Client: My target is the methylated-DNA--protein-cysteine methyltransferase from Candidatus Cloacimonadota.

Target sequence: MPSKTQSIYYRKDSLALRIRIAGEDVVEIEFVQPQDPQIDLGTKHPYLNQIDDYISGKSKCLELPYMLETTPFRAKVYEVTRNIPYGETLSYGEVAAKAGSPKAARAVGAAMAANPLPLIIPCHRVVGADGKLTGFGGGLNIKEMLLKLEGNR

Starting binder: MSKPLVLGRKGAMLIVQIVSEDELREVLREYSEIEDGELGIKIYVAKLPDGRYLVLAFYSNSLSDEDARAILKELVEEVKRR

Folding the sequences together gives this model.
């Protein structure tokens, strides 16, 4: 059943986000272009303070209430991903092994591409086995920027 | 069976499903097959008045048993109100 939803926006330098909230739950985070004419920075929201603290490097955690529907496999993958420490990375194969499906690295990649809650579920911390950056919904520049923010690059 | 609902609460990720009795056996088997030695799964099950089951699963010990049971109780009450 759809609840009342609202979109709020965050922008800092080259990073811009649209955050969709249903009730009190974050239900989607989307990377948008910083010049997107739909961005409306006039709405204040407490969740934007947490997001700003994280993007500014003042906080290493982002603990917002959220809700998503997914498969049991992807839920396990997202839990493994959420527990990757700030500044660290795992490979797609390592996430697959920790999720109990060690041969499922490609399915982990699909789960990362389908992640509706980047940052909250830190898919930028999942990288190729050689450390190379591959697919990310916000583009590889944003993925590299987030890893640099966290001290990994 | 319905898609799991994933909730973020108190720093934990919670996986919630409402299933029939037949589906419950399969769900419990599936969770036992994906258990990871570094992160344990805790599974709480509550029988609903209509004979279905609410299954609450979460990884690691990021959530106390007390908090998990309180969340389970709230979810069961929310289902009863519908």
């Amino acid at each position: 059943m759809p609840s009342k939803t609202q979109s709020i926006y965050y922008r800092k330098d080259s990073l811009a986000l649209r955050i969709r909230i249903a009730g009190e739950d974050v239900v989607e985070i989307e990377f948008v272009q910083p010049q997107d004419p739909q961005i409306d920075l006039g709405t204040k929201h407490p969740y934007l303070n947490q997001i700003d603290d994280y993007i500014s490097g003042k906080s290493k955690c982002l603990e917002l209430p959220y809700m998503l529907e997914t498969t049991p496999f992807r839920a396990k993958v997202y839990e493994v991903t959420r527990n990757i420490p700030y500044g660290e990375t795992l490979s797609y194969g390592e996430v697959a092994a920790k999720a109990g499906s060690p041969k499922a690295a490609r399915a982990v990649g699909a789960a990362m591409a389908a992640n509706p809650l980047p940052l909250i579920i830190p898919c930028h911390r999942v990288v190729g086995a050689d450390g190379k950056l591959t697919g990310f919904g916000g583009g590889l520049n944003i993925k590299e920027m987030l890893l640099k923010l966290e001290g990994n690059r | 069976m319905s898609k799991p609902l994933v909730l973020g609460r108190k720093g934990a990720m919670l996986i919630v499903q409402i299933v029939s009795e037949d589906e419950l056996r399969e769900v419990l088997r599936e969770y036992s097959e994906i258990e990871d030695g570094e992160l344990g799964i805790k599974i709480y099950v509550a029988k609903l008045p209509d004979g279905r089951y609410l299954v609450l699963a979460f990884y690691s010990n990021s959530l106390s048993d007390e908090d998990a049971r309180a969340i389970l109780k709230e979810l069961v009450e929310e289902v009863k109100r519908r």

Consultant: All structures and binding effects here are computed rather than measured, so they may be mistaken.

Client: What happens with Ile34Glu and Ser60Ile in the binder?

Consultant: The mutant ties with the starting design, which remains our reference. Loop residue 34 trades packing against target Lys76 for a salt bridge to it, while residue 60 has no lasting contact either way. Binder Met13 also loses touch with target Ile121. The gains and losses may cancel.

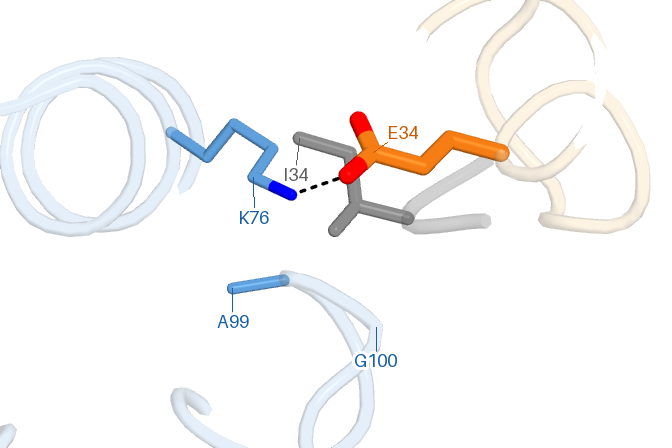
Ile34Glu beside target Lys76, with the old side chain gray, the new one orange and target residues blue, as in all close-ups. These views use one predicted model apiece and draw its polar contacts as dashes; the text counts only contacts that most of the models share.

Client: And Leu5Phe with Gly8Met?

Consultant: That pair is inferior by the score. In the reference's first strand, Leu5 rests against target Met67, and Gly8 forms a backbone hydrogen bond with target Tyr66. The mutant cannot be placed reliably, and this pair alone doesn't reveal which mutation is responsible.

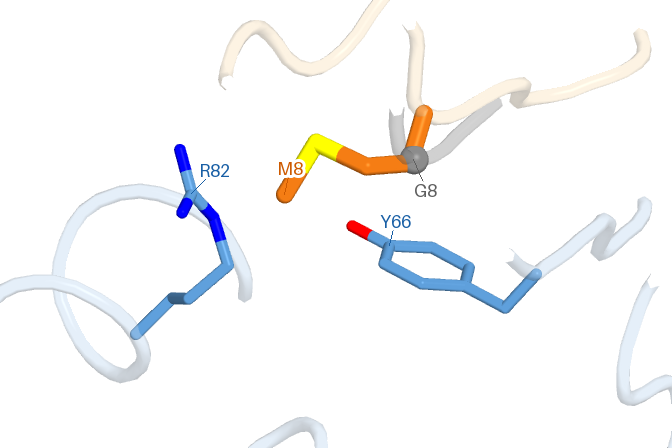
Gly8Met with target Tyr66 and Arg82.

Client: Suppose Leu5Phe comes with Asp36Ser instead?

Consultant: The score is essentially unchanged, so the reference stays. Phe5 keeps target Met67 and also reaches Glu69, while loop residue 36 gives up a faint contact with target Lys98. Since the ring is tolerated here, Gly8Met becomes the likelier culprit in the previous mutant.

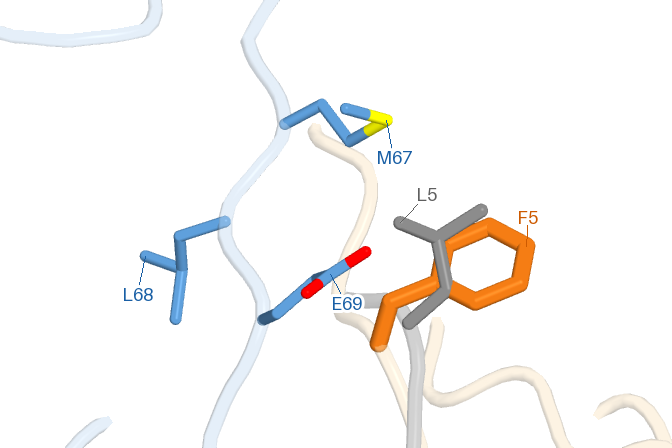
Leu5Phe with target Met67, Leu68 and Glu69.

Client: How about Arg9Pro and Asp36Lys?

Consultant: They are far inferior by the score, with no dependable binding arrangement. Arg9, in the first strand, normally forms a salt bridge with target Asp25 and a hydrogen bond to the target's Tyr66 backbone. Proline lacks the charge and hydrogen-bond donors, and suits strands poorly. Still, Lys36 could contribute by bringing positive charge near target Lys98.

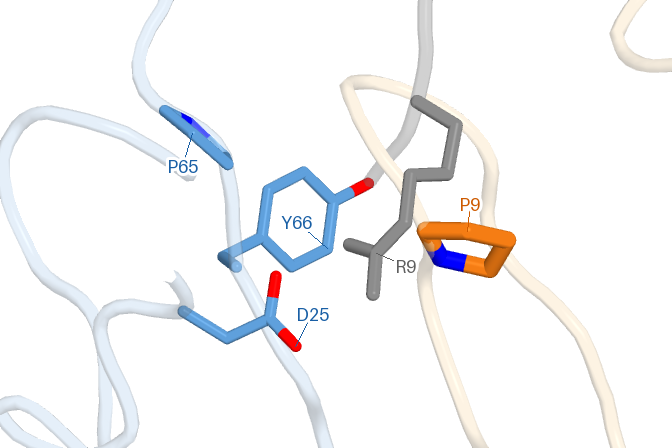
Arg9Pro with target Asp25, Pro65 and Tyr66.

Client: What does Gly8Thr do alone?

Consultant: By the score it is inferior. Glycine's backbone bond to target Tyr66 gives way to an uncertain placement. Threonine usually suits strands, so I suspect there is too little room for its side chain.

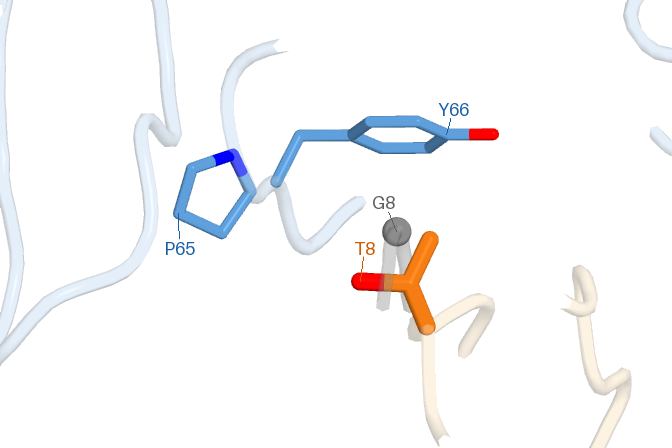
Gly8Thr with target Pro65 and Tyr66.

Client: And Pro4Ser?

Consultant: This mutant is superior by the score and becomes the reference. Ser4, in the first strand, keeps the backbone hydrogen bond to target Thr70 but sheds proline's packing against target Thr71 and Pro72. Fewer contacts don't explain a gain, though a freer backbone might pair more comfortably.

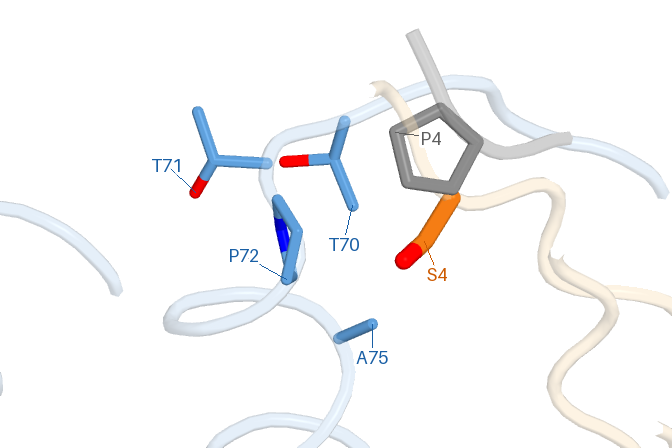
Pro4Ser with target Thr70, Thr71 and Pro72.

Client: What about Glu35Ala with Tyr59Ser?

Consultant: Together they are superior by the score, and both are carried forward. Glu35 only grazes target Lys98, and alanine has no lasting contact. In another loop, Tyr59 lies against target Glu79 and Asn83, whereas Ser59 hydrogen-bonds to Glu79 through its backbone. A smaller residue may let that loop approach, but I can't divide the credit.

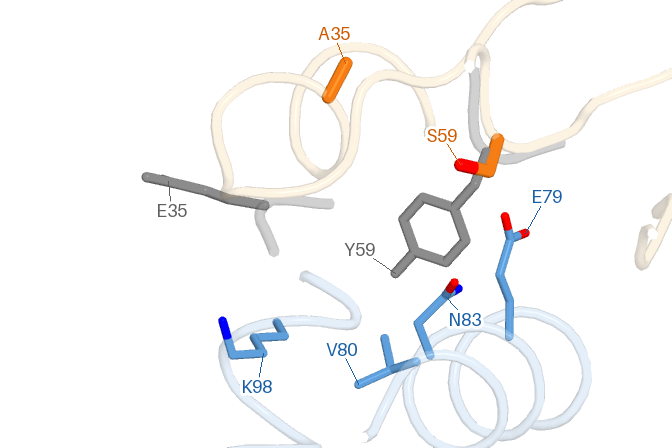
Tyr59Ser and Glu35Ala with target Glu79, Asn83 and Lys98.

Client: Does Tyr31His with Glu38Lys change anything?

Consultant: It scores about level, leaving the reference in place. Helix residue 31 stops touching target Lys76, loop residue 38 loses its salt bridge to target Lys98, and binder Ser59 loses its bond to target Glu79. Apparently these contacts are dispensable here.

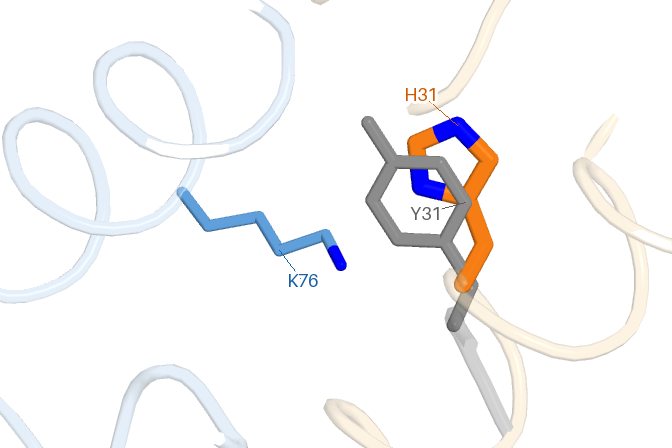
Tyr31His with target Lys76.

Client: What if Gly8Asn goes in?

Consultant: The result is far inferior by the score. Where glycine pairs with the backbone of target Tyr66, asparagine leaves the complex without a trustworthy model. A polar side chain seems no easier to accommodate than the others.

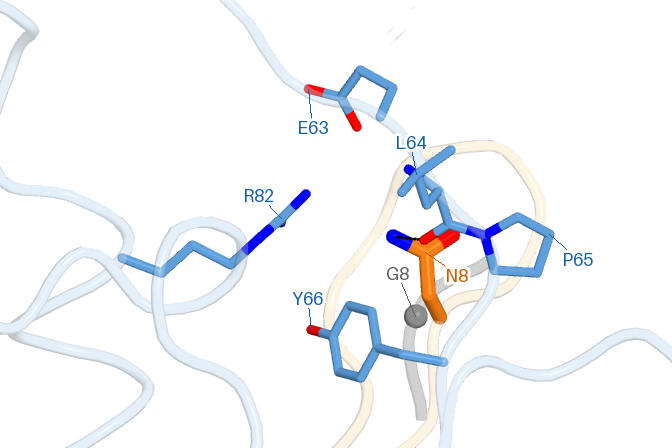
Gly8Asn with target Pro65, Tyr66 and Arg82.

Client: And Gly11Asp?

Consultant: By the score, far inferior. This loop glycine hydrogen-bonds through its backbone to target Arg82. Aspartate forms a salt bridge with that arginine instead, but also presses against negatively charged target Glu63. Repulsion, and perhaps the loss of glycine's flexibility, probably outweighs the new bridge.

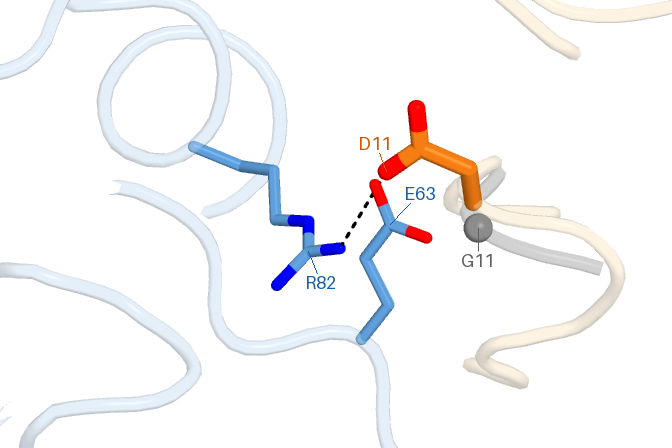
Gly11Asp with target Glu63 and Arg82.

Client: How does Leu7Glu fare?

Consultant: It is far inferior to the reference by the score. Leu7 sits in the first strand against target Met67, and with glutamate no reliable arrangement emerges. A charged group is presumably a poor partner for that hydrophobic side chain.

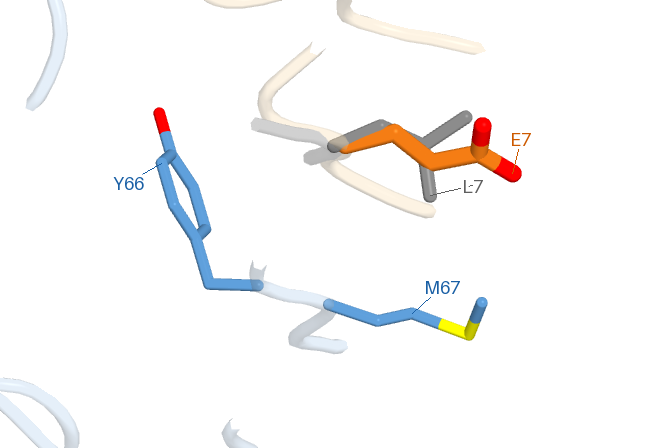
Leu7Glu with target Tyr66 and Met67.

Client: What comes of Leu28Ile?

Consultant: It is superior by the score, making it the new reference. Neither side chain at this helix position keeps a target contact. Elsewhere, binder Ala35 gains a backbone hydrogen bond with target Lys98, and binder Asp36 bonds to target Asn83 while nearing the like-charged target Glu79. Binder Ser59 loses its bond to that glutamate. Altered helix packing may be repositioning the loops.

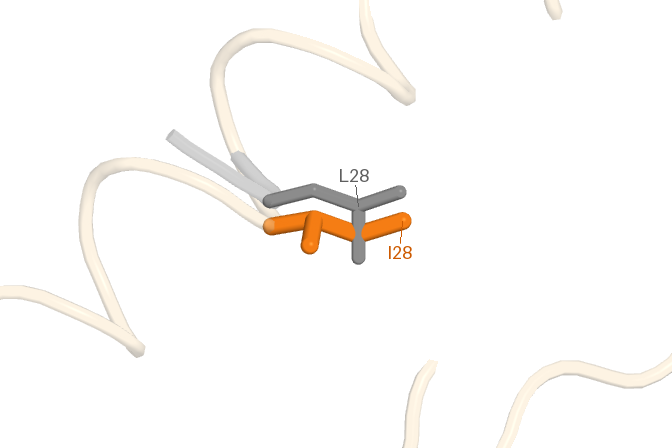
Leu28Ile, with no target residue near enough to draw.

Client: And Gly8Ile?

Consultant: Far inferior by the score. The pairing between glycine and target Tyr66 is replaced by a placement too uncertain to interpret. Hydrophobic and polar replacements alike fall behind, which points to a lack of space.

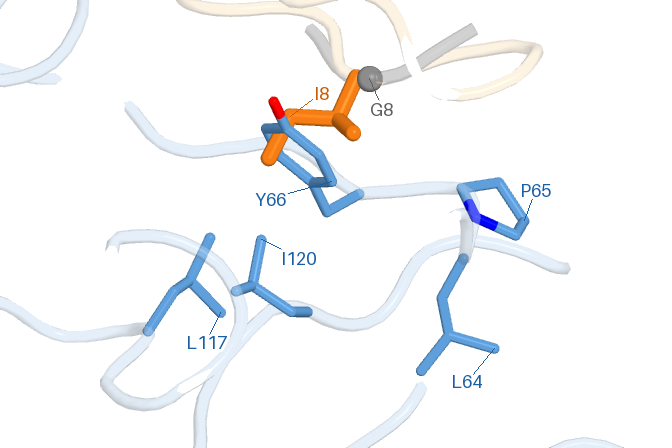
Gly8Ile laid onto the reference's pose, with target Leu64, Pro65, Tyr66, Leu117 and Ile120.

Client: What about Ser2Ile with Val6Asp?

Consultant: That mutant is far inferior by the score, and its position on the target is unresolved. Loop residue Ser2 only brushes target Pro72, but strand residue Val6 bonds backbone to backbone with target Leu68 and nestles against Leu68 and Ala75. Burying a charge there is the likelier problem, although neither mutation is isolated.

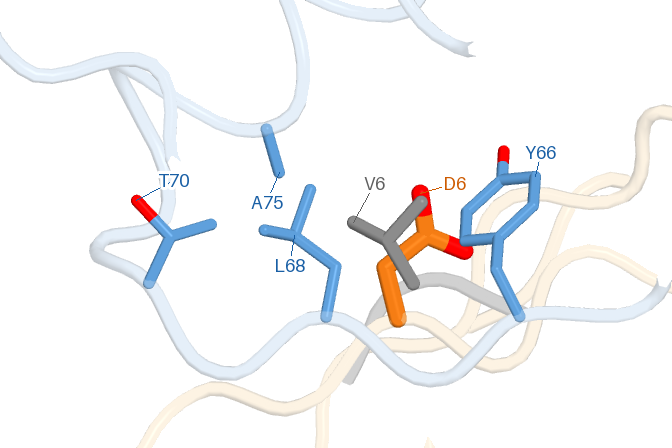
Val6Asp with target Tyr66, Leu68, Thr70 and Ala75.

Client: And Ile15Arg?

Consultant: The score rates it far inferior. In the second strand, arginine touches target Ala75 just as isoleucine does, but binder Gly11, Gln17 and Tyr31 lose their contacts with target Arg82, Pro72 and Lys76, respectively. The long, charged side chain may push the binder off that helix.

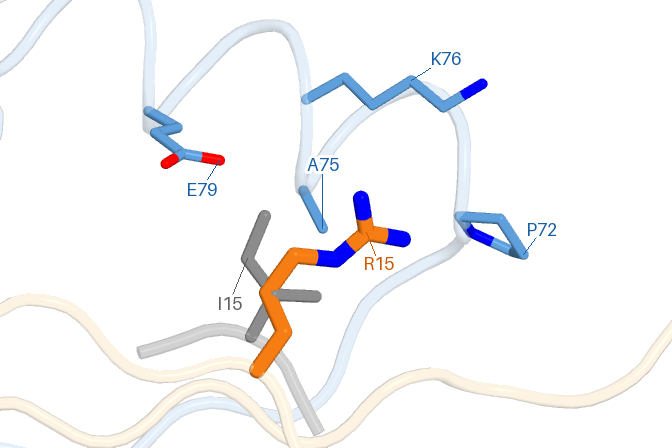
Ile15Arg with target Pro72, Ala75, Lys76 and Glu79.

Client: How do Ile34Met and Phe58His do?

Consultant: They are superior by the score, and both join the reference. Met34 keeps target Lys76 and extends to Glu79, which strand residue His58 skims, whereas phenylalanine has no lasting contact. Binder Ile15 now meets that glutamate too, and binder Ser59 hydrogen-bonds to it. Binder Asp36 moves away from it, losing the bond to target Asn83. Better surroundings for target Glu79 plausibly explain the gain, though either mutation could be responsible.

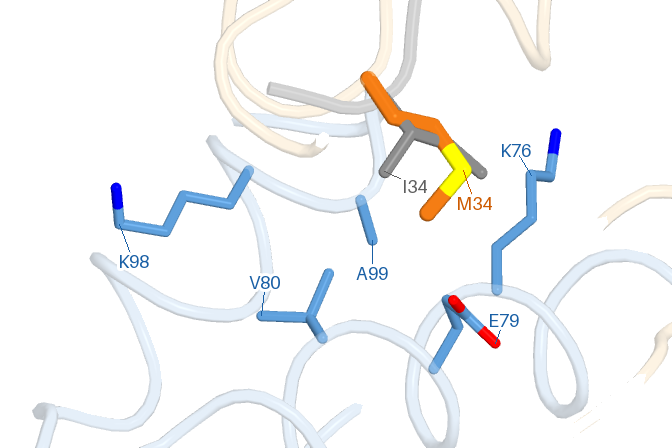
Ile34Met with target Lys76, Glu79 and Ala99.

Client: And Leu5Ile with Leu39Phe?

Consultant: This pair is inferior by the score. Ile5 keeps target Met67 and adds Glu69, but loop residue 39 loses its packing against target Asn83. Binder Met34 gains target Ala99, while binder Gln17 and Ala35 lose packing against target Pro72 and Lys98, and binder Ser59 loses a hydrogen bond to target Glu79. Phe39 may disturb the loops, but it isn't isolated.

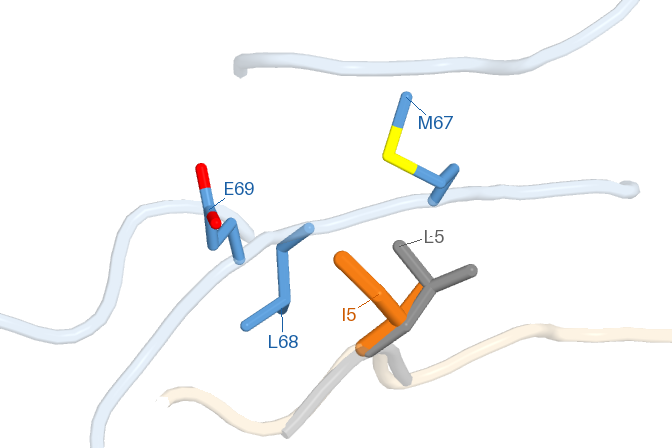
Leu5Ile with target Met67, Leu68 and Glu69.

Client: Which design is best overall?

Consultant: The one carrying Pro4Ser, Leu28Ile, Ile34Met, Glu35Ala, Phe58His and Tyr59Ser. It is far superior to the start by the score, and its interface is predicted with confidence.

Final binder: MSKSLVLGRKGAMLIVQIVSEDELREVIREYSEMADGELGIKIYVAKLPDGRYLVLAHSSNSLSDEDARAILKELVEEVKRR

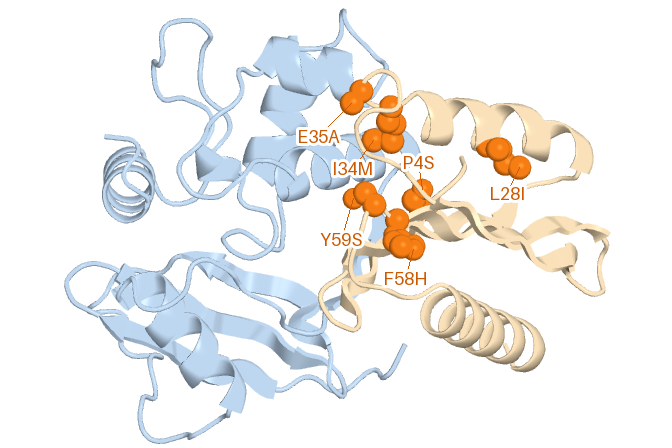
The final complex, with the target pale blue, the binder pale orange and side chains differing from the start as orange spheres.

Client: So what does this target want from a binder?

Consultant: The predictions favor a strand whose residues 4, 6 and 8 pair with the backbone of target Thr70, Leu68 and Tyr66. That strand does best with serine rather than proline at 4, hydrophobic side chains at 5, 6 and 7, glycine at 8, and arginine at 9 to meet target Asp25.

Against the target's helix, they favor Gly11 beside Arg82, Met13 among Tyr66, Tyr78 and Ile121, and Ile15 on Ala75. Binder Met34 and Ser59 supply packing and hydrogen bonds around target Glu79, and Ile28 appears to help indirectly.

They disfavor every side chain tried at binder position 8, charges at 7, 15 and probably 6, aspartate at 11, and probably proline at 9. An added salt bridge alone does not ensure better predicted binding.